Nanobody Design Against a GRAM Domain-Containing Protein from Aliicoccus persicus

Target sequence: MDLTQYGKPLHRGSANVWKRGEPVRGKLYLLEQALIHQQEGHHLRSDTFIIELKDVESVSFKNFLGFIPNGLLIKTMDGEAHSLVVNRRKNWKEKIDTQRQTLKQL

Starting nanobody, numbered sequentially rather than by an antibody scheme: QVQLVESGGGLVQAGDSLRLSCAASGRTSSVIKLGWFRQAPGKERERVASILTKFGSTDYADSVKGRFTISRDNAKRTLYLQMNTLKPEDTAVYYCAALTRDTTIYWGQGTQVTVSS

In silico complex, binder last:
């Protein structure tokens, strides 16, 4: 997907976002300044979920419900937590944290 | 590849307002974050305010919150700093800065702001 108003994606992949106890399938996009999850579905309105990287407090690994692997927990400075399931979660954390550090340079 | 030129500095009295401008030219499409910094004599340069180019999210030093406002005019490629309720401790050379996606930081030459009591 081309998210031109937000810049060119640096990384993308399939991701579930955990909402109200249920996984929501979609694609996760790492942009220069944000993470965006776009819900999968051709006949439904796309539900876009945006986390600005400046607001991210931490990115950590978590196996949800004790048995769901590849969990990524993103905490934001407002106290919210976003639970994702991604492929190669170490790679995602490294890329996210790299962009967070880049934005802190100024 | 990015040039920044500050303007709008000057001598004002405490309580006055002043608006700084920073004109950007060159490869400005690569800029991901812009900011205002200041350096008073004998002190280290400090961040005053910053703004992200895509989302417009802003951040301010505690000492200027509620008094200073950073903003942009994308059509004019110009960054602004509106400084209200100026205090003598705001006296400094003010610098515009731009962070590009390749992590290079570009600086302007600075504009002097002097606030007399």
């Amino acid at each position: 997907m081309d998210l031109t108003q937000y810049g060119k994606p640096l990384h993308r992949g399939s991701a579930n976002v955990w909402k109200r106890g249920e996984p929501v399938r979609g694609k996760l996009y790492l942009l220069e300044q944000a993470l965006i999850h776009q819900q999968e579905g051709h006949h439904l309105r796309s539900d876009t979920f945006i986390i600005e990287l400046k607001d991210v407090e931490s990115v950590s690994f978590k196996n949800f419900l004790g048995f769901i692997p590849n969990g990524l927990l993103i905490k934001t400075m407002d106290g919210e937590a976003h639970s994702l399931v991604v492929n190669r979660r170490k790679n995602w954390k490294e890329k996210i944290d790299t962009q967070r550090q880049t934005l802190k340079q100024l | 590849q990015v040039q920044l030129v500050e303007s709008g500095g000057g001598l004002v009295q405490a309580g006055d307002s002043l608006r700084l401008s920073c004109a950007a030219s060159g490869r400005t499409s690569s800029v991901i974050k812009l900011g205002w910094f200041r350096q008073a004599p004998g002190k280290e340069r400090e961040r005053v305010a910053s703004i992200l180019t895509k989302f417009g999210s802003t951040d301010y030093a505690d000492s200027v919150k509620g008094r200073f406002t950073i903003s942009r005019d994308n059509a004019k490629r110009t960054l602004y700093l509106q400084m209200n309720t100026l205090k003598p401790e705001d006296t400094a050379v003010y610098y515009c800065a731009a962070l590009t996606r390749d992590t290079t930081i570009y600086w302007g030459q600075g504009t002097q702001v002097t606030v007399s009591s």

All structures and outcomes here are model-based predictions, and none has been tested experimentally.

Problem: What does replacing the binder's Gly35 with Asp and Phe55 with Met do to the predicted strength of the complex?

Solution: It weakens it greatly, leaving no reliable binding pose. Phe55, in CDR2, rests against the target's Tyr6, Gln33, Ala34, Ile50 and Glu52, while Gly35, in CDR1, only grazes target Leu106. Flexible Met may fill the ring's place poorly, or Asp may crowd its surroundings. The starting design remains the running best.

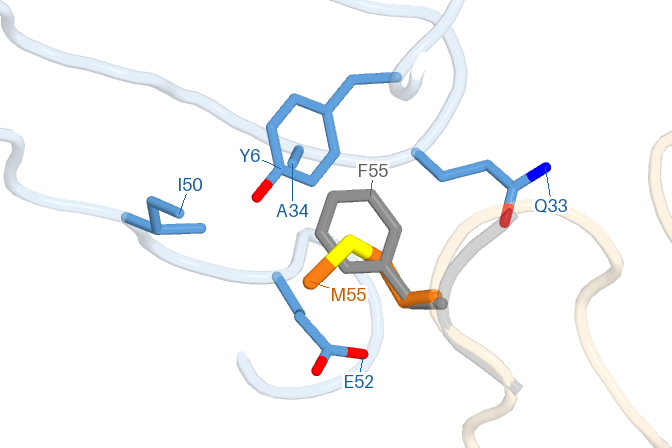
Phe55 to Met, laid onto the earlier pose by target Tyr6, Gln33, Ala34, Ile50 and Glu52, with the old side chain gray, the new one orange and target residues blue. In every panel, a dashed line is a polar contact in that particular model; the text counts only contacts that most of the models share.

Problem: I'm tempted to drop the binder's Lys33 to Val from the panel. Would that mean missing a better predicted binder?

Solution: No, drop it; predicted binding declines steeply, and no trustworthy pose emerges. Lys33, in CDR1, hydrogen-bonds to the backbone of target Leu103 and Leu106 and lies along Leu106. Short, nonpolar Val cannot supply those bonds, which probably explains the loss.

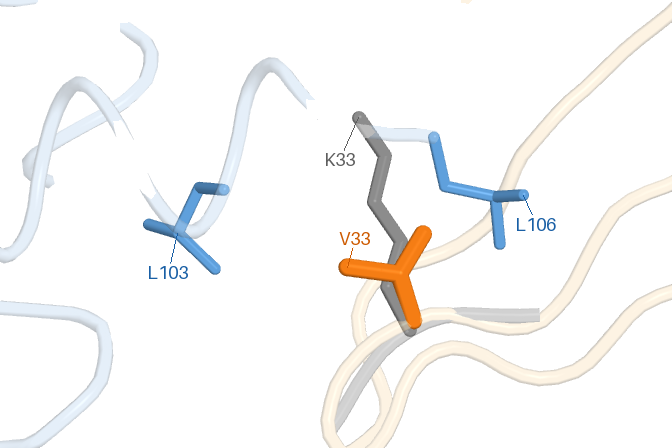
Lys33 to Val, laid onto the earlier pose by target Leu103 and Leu106.

Problem: Is the variant with binder Leu52 to Tyr and Phe55 to Tyr predicted to bind worse than the running best?

Solution: Yes, far worse, with no dependable pose. Leu52, in CDR2, sits against target Gln33 and Lys54, and Tyr is bulkier. At 55, Tyr adds a hydroxyl that may not fit beside target Ala34 and Ile50. Either replacement could be responsible.

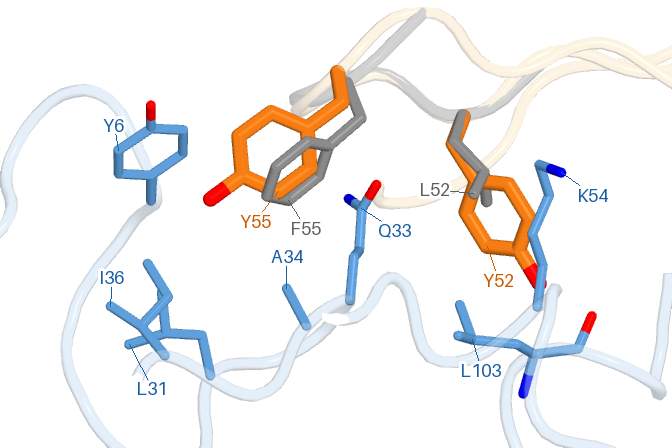
Leu52 to Tyr and Phe55 to Tyr, laid onto the earlier pose by target Tyr6, Gln33, Ala34, Lys54 and Leu103.

Problem: How do binder Ile32 to Met and Thr103 to Ser affect the predicted strength of the complex?

Solution: They strengthen it, and this variant becomes the running best. Met32, in CDR1, keeps Ile's backbone hydrogen bond with target Gln33 and its contact with Leu103, and also reaches target Glu32. The binder's Leu99 now meets target Leu103 too. Ser103, in CDR3, only skims target Thr102 and Gln105, as Thr did. The longer reach of Met is a plausible cause, though the replacements come as a pair.

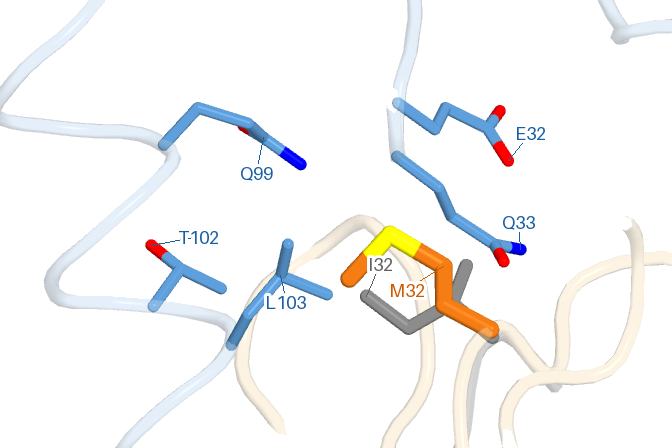
Ile32 to Met beside target Glu32, Gln33 and Leu103.

Problem: Suppose I leave binder Lys33 to Arg off the panel. Would I miss a better predicted binder?

Solution: No; predicted binding falls sharply, and the model cannot place the binder with confidence. Arg keeps the positive charge, but its broad, flat tip may not fit where the compact amine of Lys meets the backbone of target Leu103 and Leu106.

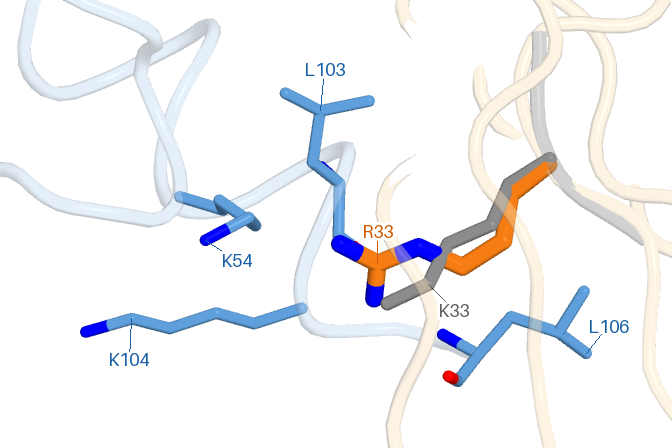
Lys33 to Arg, laid onto the earlier pose by target Lys54, Leu103, Lys104 and Leu106.

Problem: Is the binder's Lys54 to Ile variant expected to bind worse than the running best?

Solution: No, it is predicted to bind better, and it becomes the running best. Lys at this CDR2 position touches target Gln33 and forms a backbone hydrogen bond with it. Ile keeps both and adds contact with target Tyr6. A branched, nonpolar side chain likely suits that aromatic ring better than a flexible, charged one.

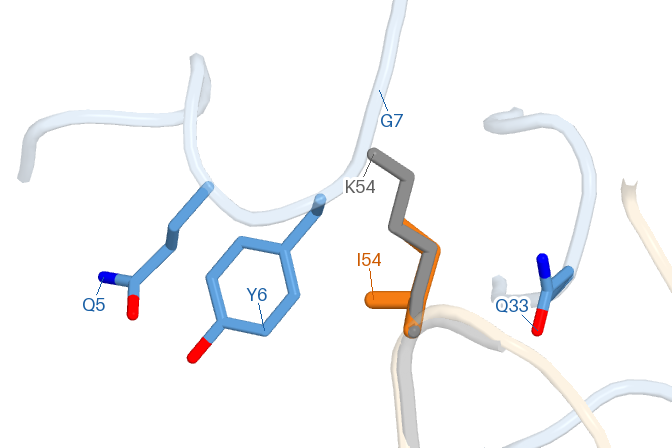
Lys54 to Ile beside target Gln5, Tyr6 and Gln33.

Problem: What do binder Ser57 to Asp and Ser103 to Ala do to predicted binding strength?

Solution: Nothing notable, so the running best stays. Ser57, in CDR2, hydrogen-bonds to target Glu52. Asp loses that bond and brings a like charge close, though it still touches target Lys54, whose positive charge may compensate. Ala103 stays at the fringe, and the binder's Ile105 loses contact with target Gln105.

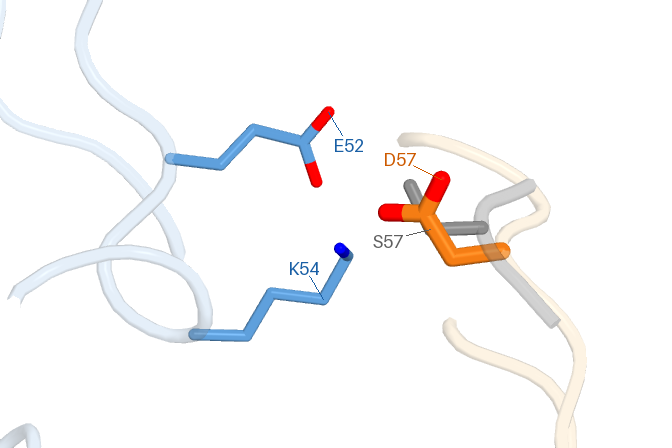
Ser57 to Asp beside target Glu52 and Lys54.

Problem: I'm tempted to skip binder Lys33 to Arg now that the running best carries Ile54. Would that mean missing a better predicted binder?

Solution: No, skip it; predicted binding declines. This time there is a pose to inspect. Arg still lies against target Leu106 and bonds to the backbone of Leu103, but the bond to the Leu106 backbone is gone. This suggests that geometry matters here as well as charge.

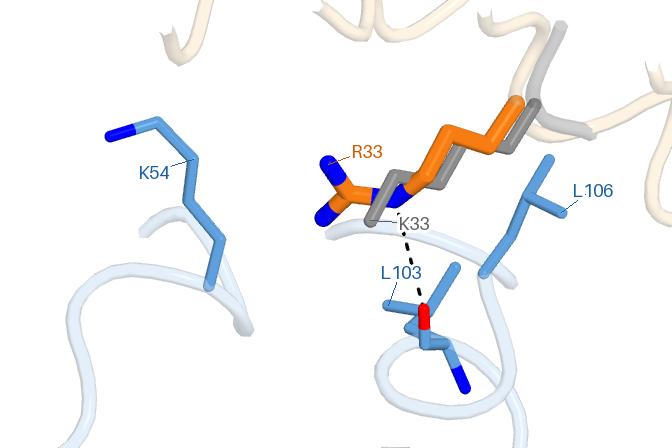
Lys33 to Arg beside target Lys54, Leu103 and Leu106.

Problem: Is the binder's Arg101 to Val variant worse at binding than the running best, as modelled?

Solution: Yes, it is predicted to be worse. Arg101, in CDR3, lies against target Glu32 and forms a salt bridge with it. Val keeps the touch but offers the carboxylate no polar partner, the likely reason for the decline.

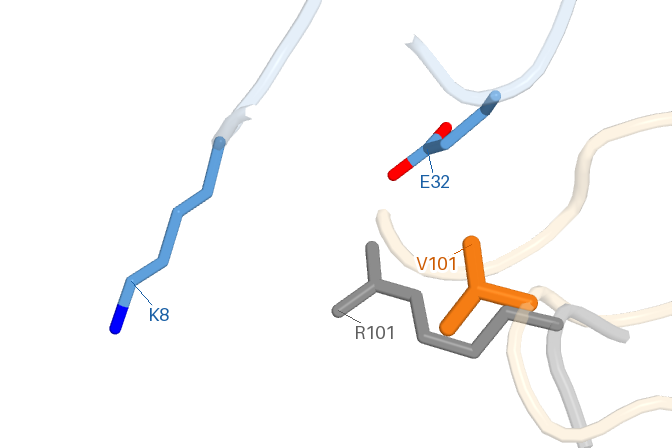
Arg101 to Val beside target Lys8 and Glu32.

Problem: What do binder Leu52 to Tyr and Arg101 to Ser do to the predicted strength of the complex?

Solution: They strengthen it, giving a new running best. Tyr52 keeps contact with target Lys54 and trades Gln33 for Leu103, a good nonpolar partner for a ring. Ser101 exchanges the salt bridge with target Glu32 for a hydrogen bond, and the binder's Met32 now also rests against target Gln33. Neither replacement can take sole credit. Tyr52 being acceptable here casts suspicion on Tyr55 in the earlier pairing, although the background differs.

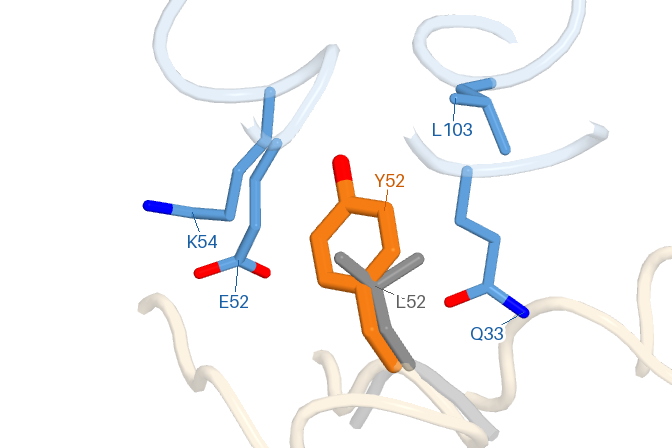
Leu52 to Tyr beside target Gln33, Glu52, Lys54 and Leu103.

Problem: If I drop the variant with binder Tyr52 to Gln and Ala98 to Lys, do I miss a better predicted binder?

Solution: No; predicted binding drops a long way. Gln52 still touches target Lys54 but loses Leu103, while Lys98, in CDR3, only brushes target Leu106, as Ala did. The binder's Ile54 gains contact with target Gln5 but loses its backbone bond with Gln33, and binder Ser101 loses its bond to target Glu32. The interface seems to shift, and either replacement could drive that.

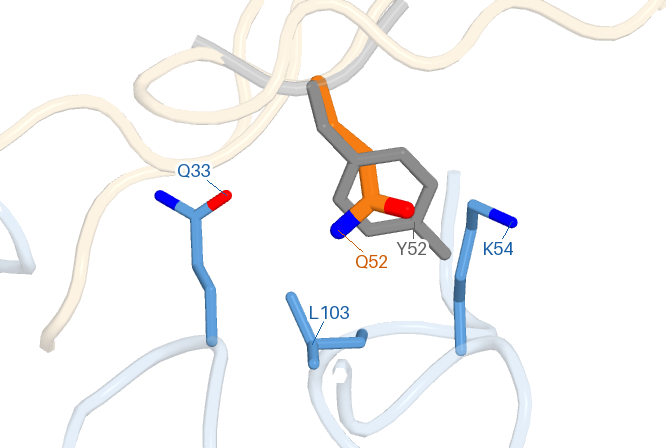
Tyr52 to Gln beside target Gln33, Lys54 and Leu103.

Problem: Is the variant with binder Ser57 to Tyr and Ser103 to Arg predicted to bind worse than the running best?

Solution: Yes, much worse. Arg103 reaches the target's helix, hydrogen-bonding to Gln99 and Thr102, but Tyr57 loses the bond to target Glu52. The binder also gives up Met32's side-chain contact with target Gln33, Ile54's backbone bond with that residue, and Phe55's contact with target Ile50. Added bulk at the edges may be prying the center loose.

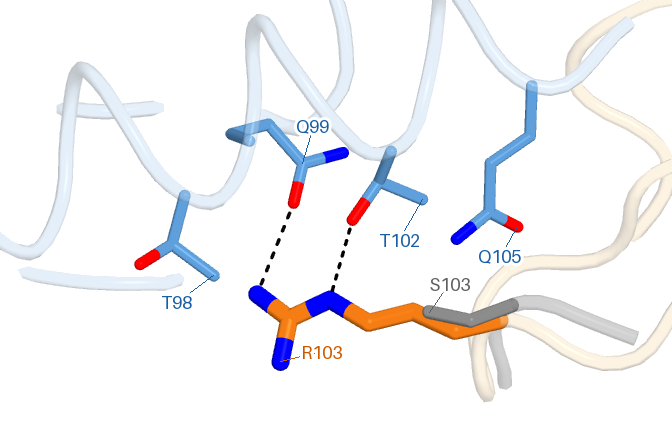
Ser103 to Arg beside target Gln99, Thr102 and Gln105.

Problem: How do binder Lys33 to Tyr and Tyr52 to Met change the predicted strength of the complex?

Solution: They weaken it severely, and no credible pose remains. The variant removes both the amine that bonds to the target backbone at Leu103 and Leu106 and the ring lying against target Lys54 and Leu103. Given the other results at 33, losing Lys could be enough by itself.

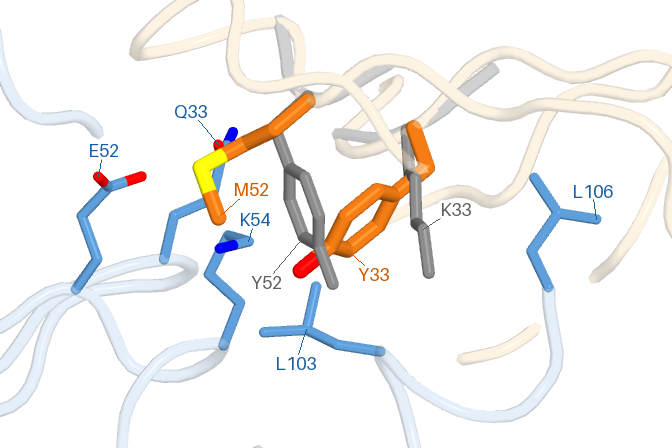
Lys33 to Tyr and Tyr52 to Met, laid onto the earlier pose by target Gln33, Lys54, Leu103 and Leu106.

Problem: I'm tempted to drop binder Tyr52 to Val from the panel. Would that mean missing a better predicted binder?

Solution: No, drop it; predicted binding declines. Tyr spans target Lys54 and Leu103, whereas Val only grazes target Gln33 and Lys54. As a lone replacement, this suggests the position needs a side chain large enough to cover that gap.

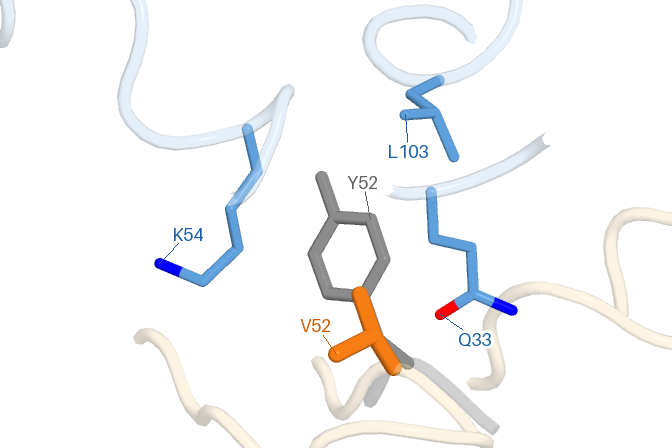
Tyr52 to Val beside target Gln33, Lys54 and Leu103.

Problem: Is the binder's Ser101 to Gln variant expected to bind worse than the running best?

Solution: Yes, the prediction is worse. Gln still hydrogen-bonds to target Glu32 and adds side-chain contact with it, but the binder's Met32 loses its side-chain contact with target Gln33. That contact is also absent with Arg101, so a small polar residue may leave Met32 more room to settle.

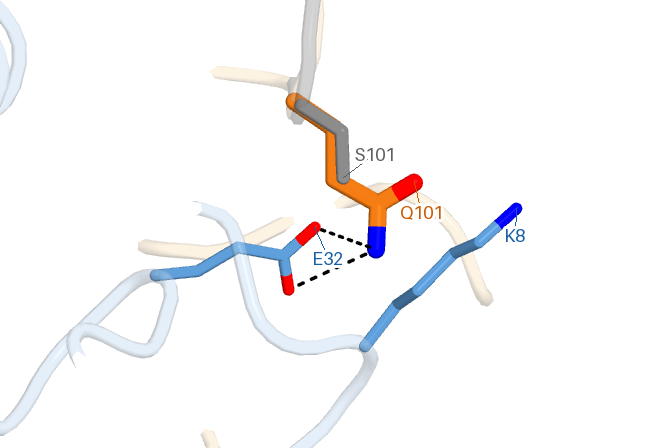
Ser101 to Gln beside target Lys8 and Glu32.

Problem: What does binder Leu34 to Glu do to the predicted strength of the complex?

Solution: Nothing notable, and the running best stays. Both side chains at this CDR1 position make only glancing contact with target Leu106, so the interface probably senses little of the change. That does not show whether the nanobody's own fold would tolerate the charge.

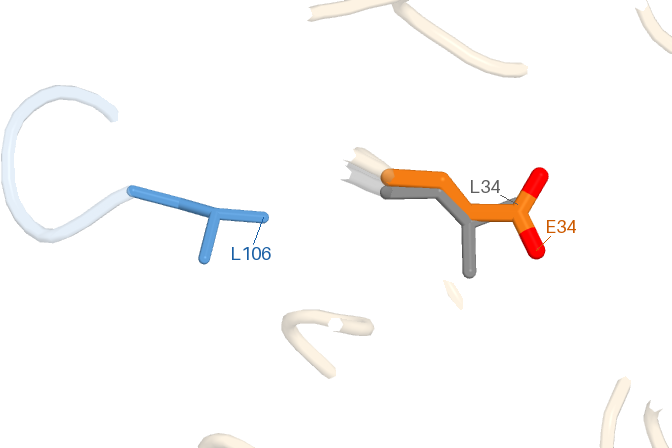
Leu34 to Glu beside target Leu106.

Problem: Would leaving out binder Ser103 to Thr mean missing a better predicted binder?

Solution: No, it is predicted to bind about the same, so Ser stays. The extra methyl group brings Thr against target Thr102, but this peripheral contact seems to add little. The result also points to Met32 as the likelier source of the earlier paired gain.

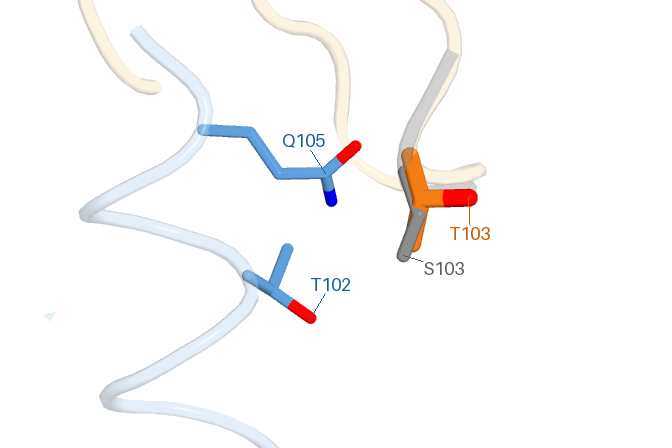
Ser103 to Thr beside target Thr102 and Gln105.

Problem: Is the binder's Lys33 to Leu variant predicted to bind worse than the running best?

Solution: Yes, far worse, with no convincing pose. Leu might seem a natural neighbor for target Leu103 and Leu106, but its side chain cannot hydrogen-bond to their backbone. Nonpolar contact apparently cannot stand in for the amine.

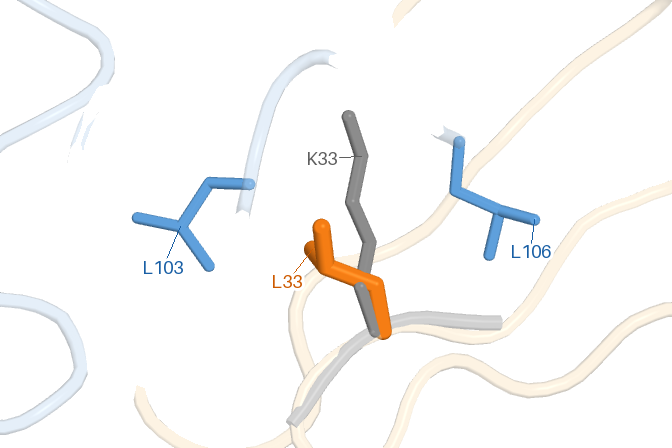
Lys33 to Leu, laid onto the earlier pose by target Leu103 and Leu106.

Problem: What do binder Met32 to Ile and Tyr52 to Ile do to the predicted strength of the complex?

Solution: They weaken it greatly. Ile32 still touches target Gln33 and Leu103 but loses Glu32 and the backbone bond with Gln33. Ile52 meets target Gln33 and Lys54 but falls short of Leu103. A new hydrogen bond from binder Ser103 to target Thr102 does not make up for this. Both replacements shorten the reach, and their shares cannot be separated.

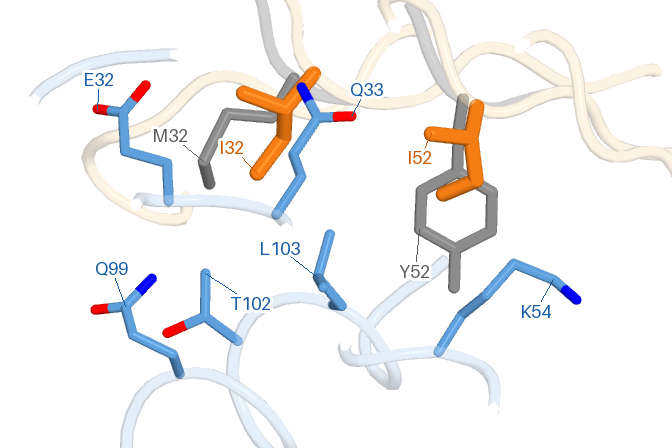
Met32 to Ile and Tyr52 to Ile beside target Glu32, Gln33, Lys54 and Leu103.

The best design overall carries Ile32 to Met, Leu52 to Tyr, Lys54 to Ile, Arg101 to Ser and Thr103 to Ser. It is predicted to bind far better than the starting design, with a confidently modelled interface.

Final sequence: QVQLVESGGGLVQAGDSLRLSCAASGRTSSVMKLGWFRQAPGKERERVASIYTIFGSTDYADSVKGRFTISRDNAKRTLYLQMNTLKPEDTAVYYCAALTSDSTIYWGQGTQVTVSS

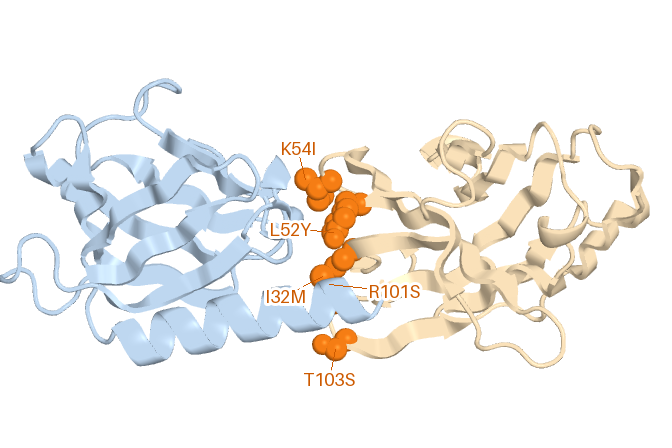
The final complex, with the target pale blue, the binder pale orange and side chains that differ from the start shown as orange spheres.

The predictions favor a binder that grips the end of the target chain, at Leu103 and Leu106, together with the patch around target Gln33. The clearest requirement is Lys at binder position 33, bonding to the backbone of those leucines. The binder's Phe37, Ala97, Leu99 and Ile105 surround target Leu106, though they are not varied here.

Elsewhere on the binder, the predictions favor long, nonpolar Met at 32, a large ring at 52 spanning target Lys54 and Leu103, and nonpolar Ile at 54 against target Tyr6. Small, polar Ser at 101 suits target Glu32, and binder Thr53 and Ser57 supply hydrogen bonds to target Gln33 and Glu52. Phe55 looks worth keeping for its broad contact, although it is only ever replaced alongside another residue.

They disfavor every replacement tried for binder Lys33, even Arg, as well as Val at 52, Val or Gln at 101, and bulky residues at 57 and 103 together. Swaps among small side chains at binder position 103 make little predicted difference, and new contacts at the rim do not appear to repay losses at the center.